Engineer: An arginine sits between a cysteine and a serine in a loop of our target, a TIGR01244 family phosphatase from Thiopseudomonas alkaliphila. Facing it is a 77-residue minibinder.

The target sequence is MDIKKISDSFSVVAQLQASDLEAVKAAGFKTLINNRPDAEDEGQPLNDDIAKKAAELDLVFYYLPVISGQVTDEAAAEFEKILAKVEAPVLAFCRSGNRCLCLWSLVNASQNKKPFAELQATAQQAGFDLTNLQARIEQRAGHA

The starting binder is QRYTEEEEELLDILENNFVDEPPTEEQLERLARRLVEFFRERGKEEGVERLVREGVEEFRRSRNKREFFRFLRRLLR

Here is the predicted structure of the unmutated complex.
């Protein structure tokens, strides 16, 4: 389990198993968000099994599935609502963590007006590349 | 072990390069260049750019990510 810290309050990780959640709790996370739709791949853990384990550990859990390649403004708006009402630190996962980071970057661009270069540097340190999201990030931050 | 390490890297490339539906022409060109690089790093140089670009063009028309991944896997052998 390779958790990639994005900010003091937000981290991403690749697909979790229910058995990983004990380590997630021990690492101090308060909220877990699943951004991966069920049945995206054979052998993928079911969301309900992860949600059940999260409840057993008193981790706040949200299921916000985002289809690969469809990181929509609507999904970003729902992600923002979740982040506004949950206790940090937050851990989000999908297949690789990429969709989670894209959602966070869109929300963060709106809220904190950060320049793309700063968000991209953060993403690259975690092994991601926001180039294809640049125009949407800059529009949200009020830069064109 | 659902996929090999190479196939997992290929899935990462696809996911990292798709954020819009439909993808823009600039996004498709960047994807094609990245895929050509991926295959060339693995010794697949002869004709690989043509095959990758044909696959990307078919994906642009079909929007079928599963068929596109299957095509790319065959290029790995």
């Amino acid at each position: 389990m390779d958790i990639k810290k994005i900010s003091d309050s937000f981290s991403v990780v690749a697909q979790l198993q229910a058995s990983d959640l004990e380590a997630v709790k021990a690492a101090g996370f308060k909220t877990l968000i699943n951004n991966r739709p069920d049945a995206e791949d054979e052998g993928q853990p079911l969301n309900d099994d992860i949600a059940k384990k999260a409840a057993e550990l008193d981790l706040v859990f949200y299921y916000l599935p985002v289809i690969s390649g469809q990181v929509t403004d609507e999904a970003a708006a729902e992600f923002e609502k979740i982040l506004a009402k949950v206790e940090a630190p937050v851990l989000a996962f999908c297949r690789s963590g990429n969709r989670c980071l894209c959602l966070w970057s869109l929300v963060n661009a709106s809220q904190n007006k950060k320049p793309f270069a700063e968000l991209q540097a953060t993403a690259q340190q975690a092994g991601f590349d926001l180039t294809n999201l640049q125009a949407r990030i800059e529009q949200r931050a009020g830069h064109a | 072990q659902r996929y090999t390490e190479e196939e997992e890297e290929l899935l990462d490339i696809l996911e990292n390069n798709f954020v819009d539906e439909p993808p823009t022409e600039e996004q498709l060109e960047r994807l094609a260049r990245r895929l050509v690089e991926f295959f060339r790093e693995r010794g697949k140089e002869e004709g690989v750019e043509r095959l990758v670009r044909e696959g990307v063009e078919e994906f642009r028309r079909s929007r079928n990510k599963r068929e596109f991944f299957r095509f790319l896997r065959r290029l790995l052998r």

How do they meet?

Analyst: Every structure and binding effect here is computed, not measured. That arginine, the target's R95, forms salt bridges with E8, D12 and E15 on the binder's first helix. The binder loop that follows lies against the target's Q70, V71, N132, L133 and R136. Each candidate is compared with the parent sequence, meaning the best design so far.

Engineer: Take R2K with E21R, both in binder loops. R2 forms salt bridges with the target's D41 and E42, and E21 rests against its Q70.

Analyst: This candidate ranks lower. R21 still leans on Q70, but K2 finds no stable partner. Lysine keeps the charge, yet may be a poor substitute for arginine's broad hydrogen-bonding head.

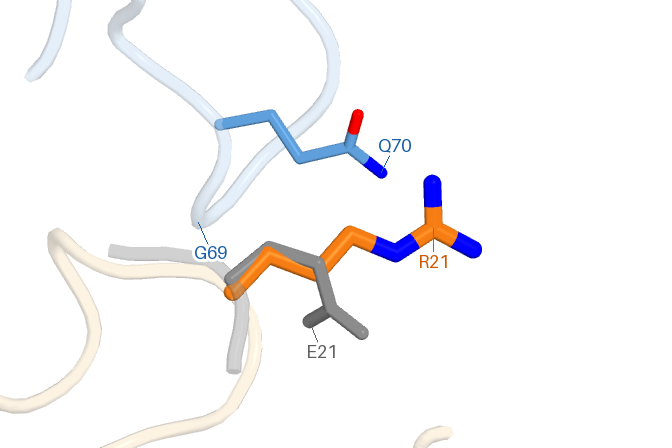
The E21R substitution is shown near G69 and Q70, with the old side chain gray, the new one orange and target residues blue. Here and below, any dashes link polar atoms that lie close in one sampled model; some don't hold up in repeat predictions, and the text doesn't count them.

Engineer: What about L11K and K65F? L11, in helix 1, has a backbone hydrogen bond with the target's R95, while K65, in helix 4, bonds to the backbone of target S68.

Analyst: The result is a predicted loss. K11 pairs with target D41 but brings positive charge close to R95, and the binder's R2 loses its own bridge to D41. F65 lies against S68 and G69 without the hydrogen bond. Repulsion or the lost polar contacts could be responsible.

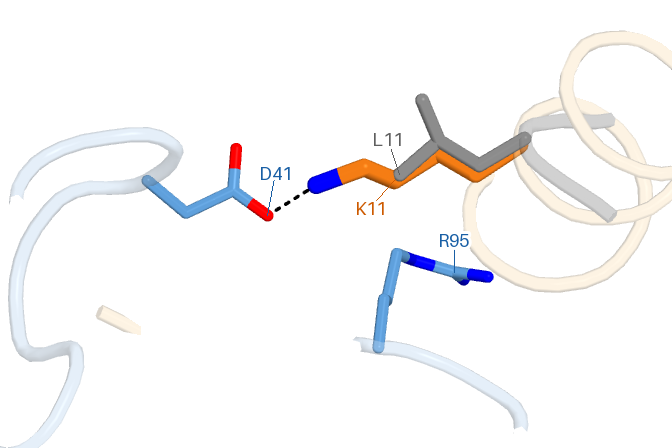
L11K is shown with target residues D41 and R95.

Engineer: And N17D with V19A? N17, ending helix 1, makes a backbone hydrogen bond with target N132. V19, in the loop, nestles against the target's N132 and L133 and has backbone bonds with V71 and R136.

Analyst: The pair ranks lower. D17 only grazes the target, and A19 makes a backbone bond with G69 in place of valine's contacts. Alanine may be too small to seat the loop, though its effect isn't isolated.

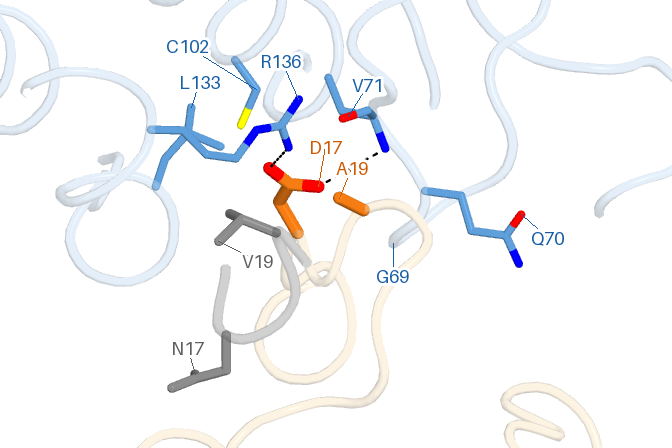
V19A and N17D appear with target G69, Q70, V71, C102, L133 and R136, the old binder laid onto the new pose.

Engineer: Suppose we combine D20N and E54R. D20, in the same loop, forms a salt bridge with target R136, while E54 in helix 3 has no regular partner.

Analyst: That gives a predicted loss. N20 bonds to the backbone of target N132 instead, R54 stays out of contact, and the R2 bridge to D41 disappears. A neutral amide probably cannot replace aspartate's attraction to arginine.

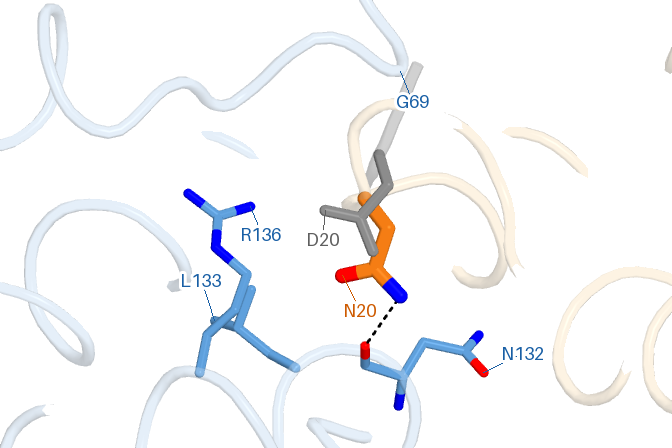
D20N is drawn beside target G69, N132, L133 and R136.

Engineer: What if D20N, at that R136 contact, comes with N17Y, at the backbone bond to N132?

Analyst: It ranks far lower. N20 again trades R136 for the N132 backbone, and Y17 lies against N132 without the old bond. Tyrosine may add to the cost, but the contacts don't explain so large a drop.

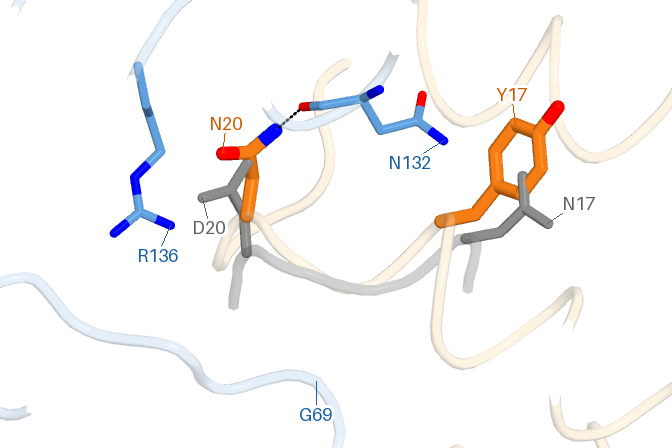
D20N and N17Y are shown with target G69, N132 and R136.

Engineer: How do N17F and E21Y fare? They replace the binder residues bonding to N132 and resting on Q70.

Analyst: Lower than the parent sequence. F17 preserves the backbone bond, whereas Y21 leaves Q70 and only brushes target G69. That points tentatively to position 21, where a bulky ring may fit poorly.

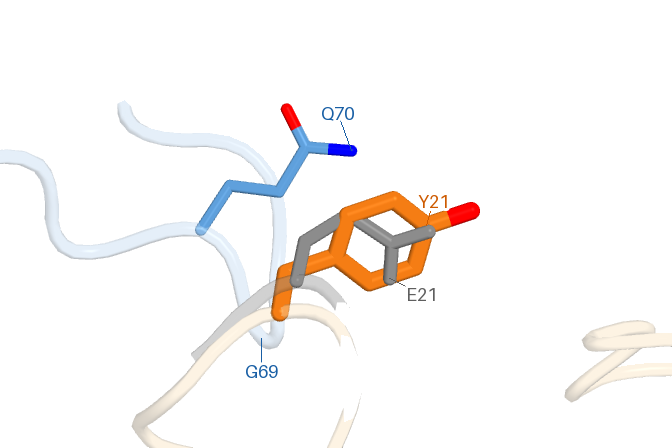
E21Y is shown near target G69 and Q70.

Engineer: Consider Y3Q and E8S. Y3, in the binder's opening loop, hydrogen-bonds to target D41, and E8 is one of the acids around R95.

Analyst: The predicted loss is large, and the binder can no longer be placed reliably. Serine is short and uncharged, and glutamine lacks tyrosine's reach, so both anchors plausibly weaken together.

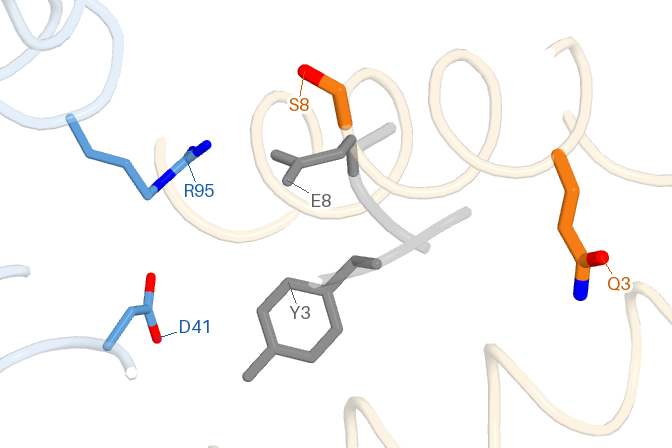
E8S and Y3Q are drawn with target D41 and R95.

Engineer: What happens with D12L and E15K? D12 pairs with target R95. E15 bridges to R95 and R99, and also lies against N98 with a backbone bond to it.

Analyst: This candidate ranks far lower, with no trustworthy binding position. Removing one negative charge and reversing another likely makes helix 1 a poor match for the target's arginines.

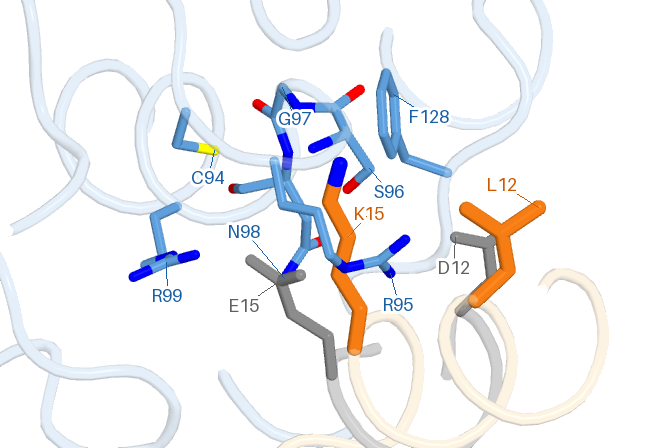
E15K and D12L appear with target C94, R95, S96, G97, N98, R99 and F128, the variant laid onto the earlier design's pose.

Engineer: And N17S with V19L? N17 holds target N132 through a backbone bond, and V19 touches V71, N132, L133 and R136.

Analyst: A predicted loss follows. S17 has no lasting contact, and L19 makes a backbone bond with target G69, as alanine did. The binder's E15 also lets go of N98. With smaller and larger side chains both shifting, valine's compact, branched shape may matter, although position 17 changes each time too.

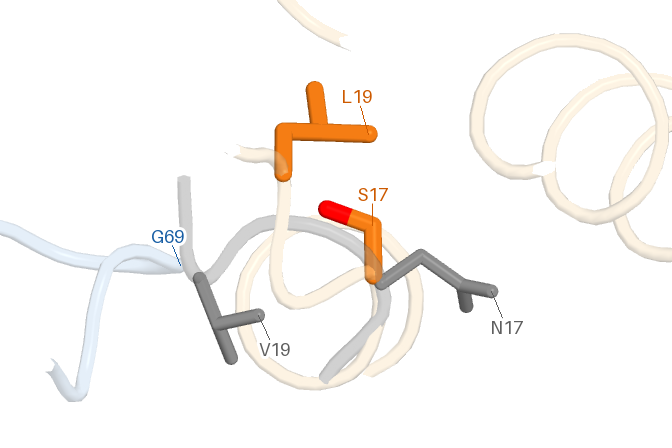
V19L and N17S appear near target G69, the old binder laid onto the new pose.

Engineer: Take R2K with Y3M, where the binder's opening loop meets the target's acidic D41 and E42.

Analyst: Together they rank lower. K2 again fails to settle, and M3 only skims D41. Methionine has no hydroxyl to donate a hydrogen bond, so the loop probably loses its hold on these acids.

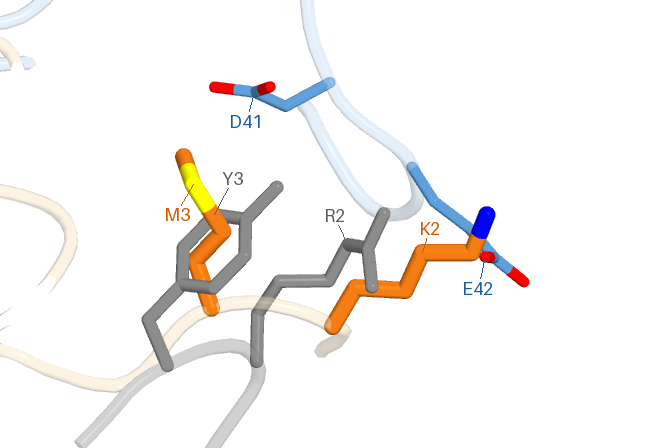
R2K and Y3M are shown with target D41 and E42.

Engineer: What of F18L and R30Q? F18, in the loop after helix 1, lightly touches target G69 and N132. R30, in helix 2, lies against T131 and hydrogen-bonds to N132.

Analyst: They bring a predicted loss. L18 just reaches G69, and Q30 makes only glancing contact with T131 and N132. The binder's N17 bond and R2 salt bridges also go. Glutamine may be too short to do arginine's job.

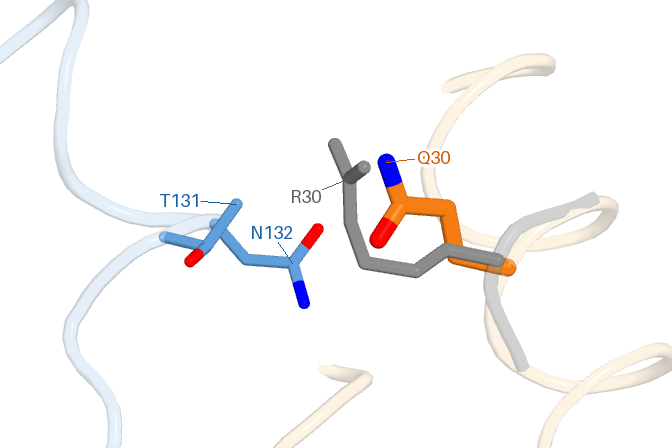
R30Q is drawn beside target T131 and N132.

Engineer: How about V19M and D20Q, at the loop's contacts with target V71, N132, L133 and R136?

Analyst: That candidate ranks far lower. Both new side chains merely brush the target, the R136 salt bridge is gone, and the binder's E21 leaves Q70. Losing valine's shape and aspartate's charge together probably unseats the loop.

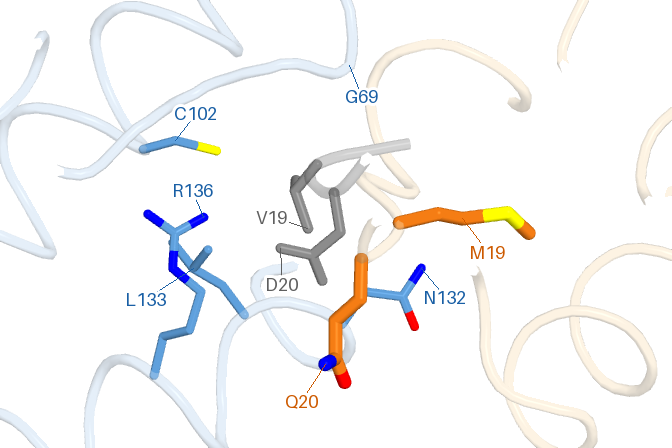
V19M and D20Q are shown with target G69, C102, N132, L133 and R136.

Engineer: And L11K with D12F? Both old residues engage target R95, L11 through a backbone bond and D12 through a salt bridge.

Analyst: The predicted loss is large, and the binder's placement becomes uncertain. L11K costs less when paired with K65F, which suggests that removing D12's charge, or adding a ring there, deepens the damage.

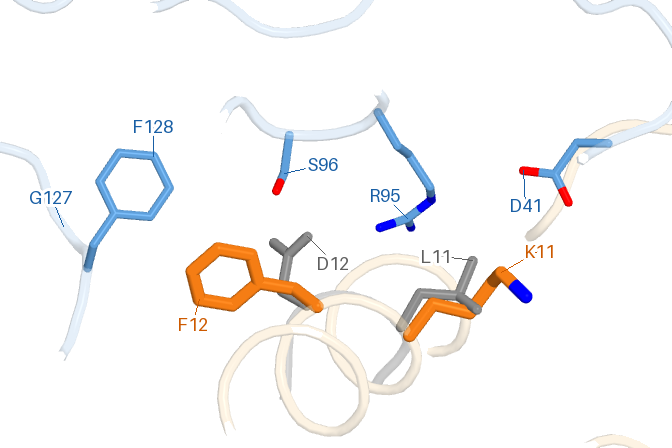
D12F and L11K appear with target D41, R95, S96, G127 and F128.

Engineer: Then D12S and D20L, replacing the binder's partners for R95 and R136?

Analyst: It ranks far lower, without a dependable bound arrangement. Neither substitution can form a salt bridge. Even small, polar serine appears in a large loss at position 12, consistent with a need for charge, though D20L may share the cost.

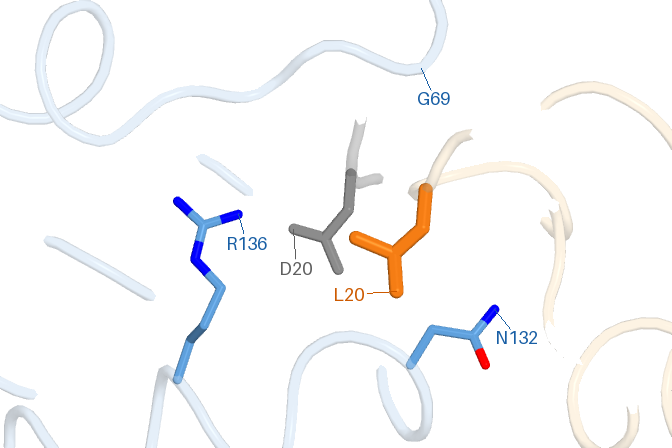
D20L is shown near target G69, N132 and R136.

Engineer: What about L28Y in helix 2 and N64D in the loop before helix 4? Neither old residue keeps contact with the target.

Analyst: This is a predicted gain, and both substitutions enter the parent sequence. The new residues also stay off the target. Elsewhere, the binder's N16 bonds to target S96 and L11 settles against R95, while E15 loses N98 and Q27 loses its bond to N132. These mixed shifts don't explain the gain, which may be indirect.

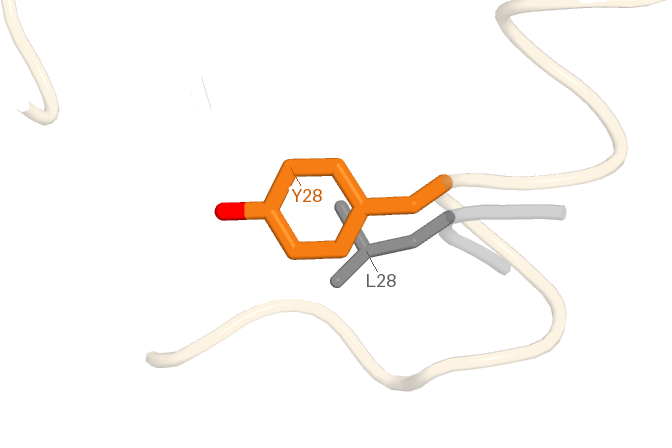
L28Y is shown, with no target residue close enough to draw.

Engineer: From that parent sequence, take L11D and R30T. L11 now rests on target R95, and R30 on T131.

Analyst: The candidate ranks far lower and has no reliable placement. Aspartate might seem to suit R95, but position 11 also lies near the target's acidic D41 and could need a nonpolar side chain. Threonine's short reach at position 30 is another possible cause.

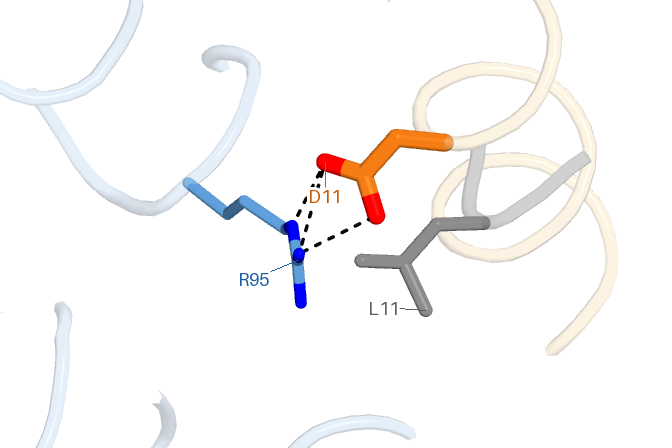
L11D is drawn beside target R95.

Engineer: And P23L, in the loop before helix 2, with A32E within that helix? Neither position has a consistent target partner.

Analyst: They rank higher, and both are carried forward. L23 and E32 stay clear of the target, but the binder's E15 regains N98, bonds to S96 in place of N16 and moves away from the like charge of target E40. Better seating of E15 may help, though neither substitution can be credited alone.

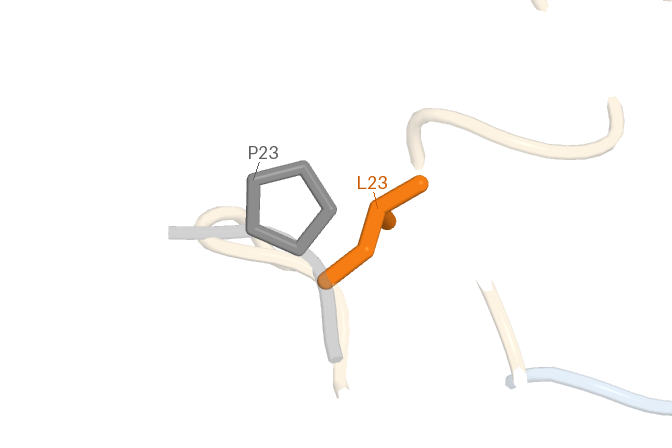
P23L is shown, with no target residue near enough to draw.

Engineer: What do E15D and E21T do? E15 now engages target R95, S96, N98 and R99, while E21 lies against G69, bonded backbone to backbone.

Analyst: They cause a large predicted loss. D15 keeps R95, S96 and N98 but loses the R99 salt bridge. T21 retains the backbone bond without the close packing. Aspartate is one carbon shorter than glutamate, so reach probably matters as well as charge.

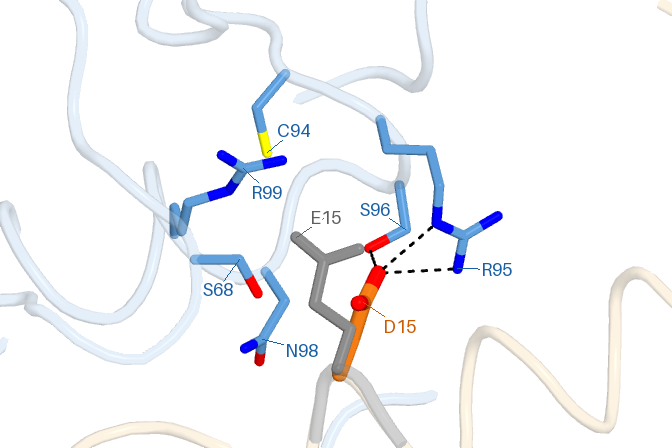
E15D is shown with target S68, C94, R95, S96, N98 and R99.

Engineer: Consider N17F with K65Q. N17 has its backbone bond with target N132, and K65 bonds to the S68 backbone.

Analyst: This candidate ranks higher and becomes the parent sequence. Q65 keeps that bond, adds one to the S68 side chain and fits against it, as suits an amide that can both donate and accept. F17 rests on N132, while the binder's N16 bonds to N132 and the backbone of target D129. N17F also appears in a loss alongside E21Y, so its own contribution is uncertain.

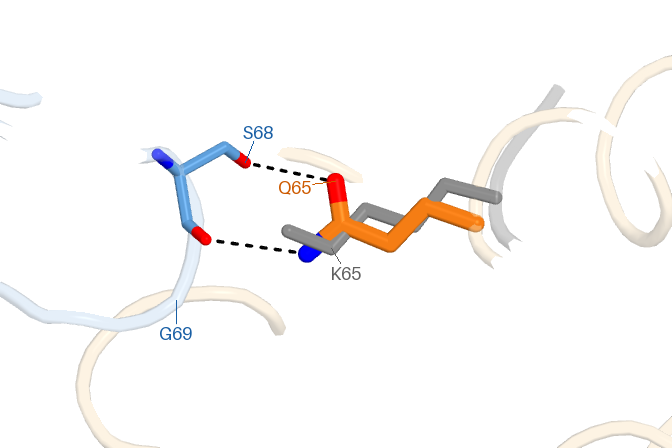
K65Q is drawn with target S68 and G69.

Engineer: Which design is best overall?

Analyst: The one carrying N17F, P23L, L28Y, A32E, N64D and K65Q. It ranks far higher than the start, with a confidently predicted interface.

Its sequence is QRYTEEEEELLDILENFFVDEPLTEEQYERLERRLVEFFRERGKEEGVERLVREGVEEFRRSRDQREFFRFLRRLLR

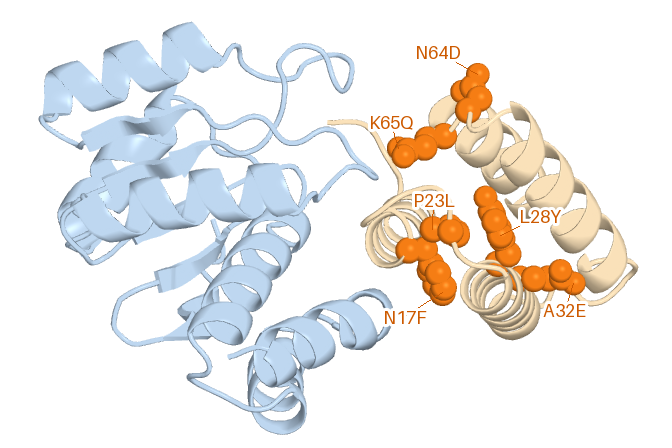
The whole final complex shows the target in pale blue, the binder in pale orange and side chains that differ from the start as orange spheres.

Engineer: So what does this target want from a binder?

Analyst: The predictions favor acids facing its arginines: binder E8 and D12 for R95, a full-length glutamate at 15 to reach R99 too, and D20 for R136. They favor compact valine at 19, finally seated against target V71 and C102, in a loop whose backbone pairs with G69, Q70 and V71. Binder Y3 supplies a hydrogen bond to D41, N16, Q27 and R30 offer polar groups to N132, and Q65 does so to S68. Positions away from the interface can also help.

Since the substitutions come in pairs, single-position preferences remain inferences. Still, the predictions argue against neutralizing those acids, shortening or reversing E15, charging position 11, resizing V19 or shortening R30.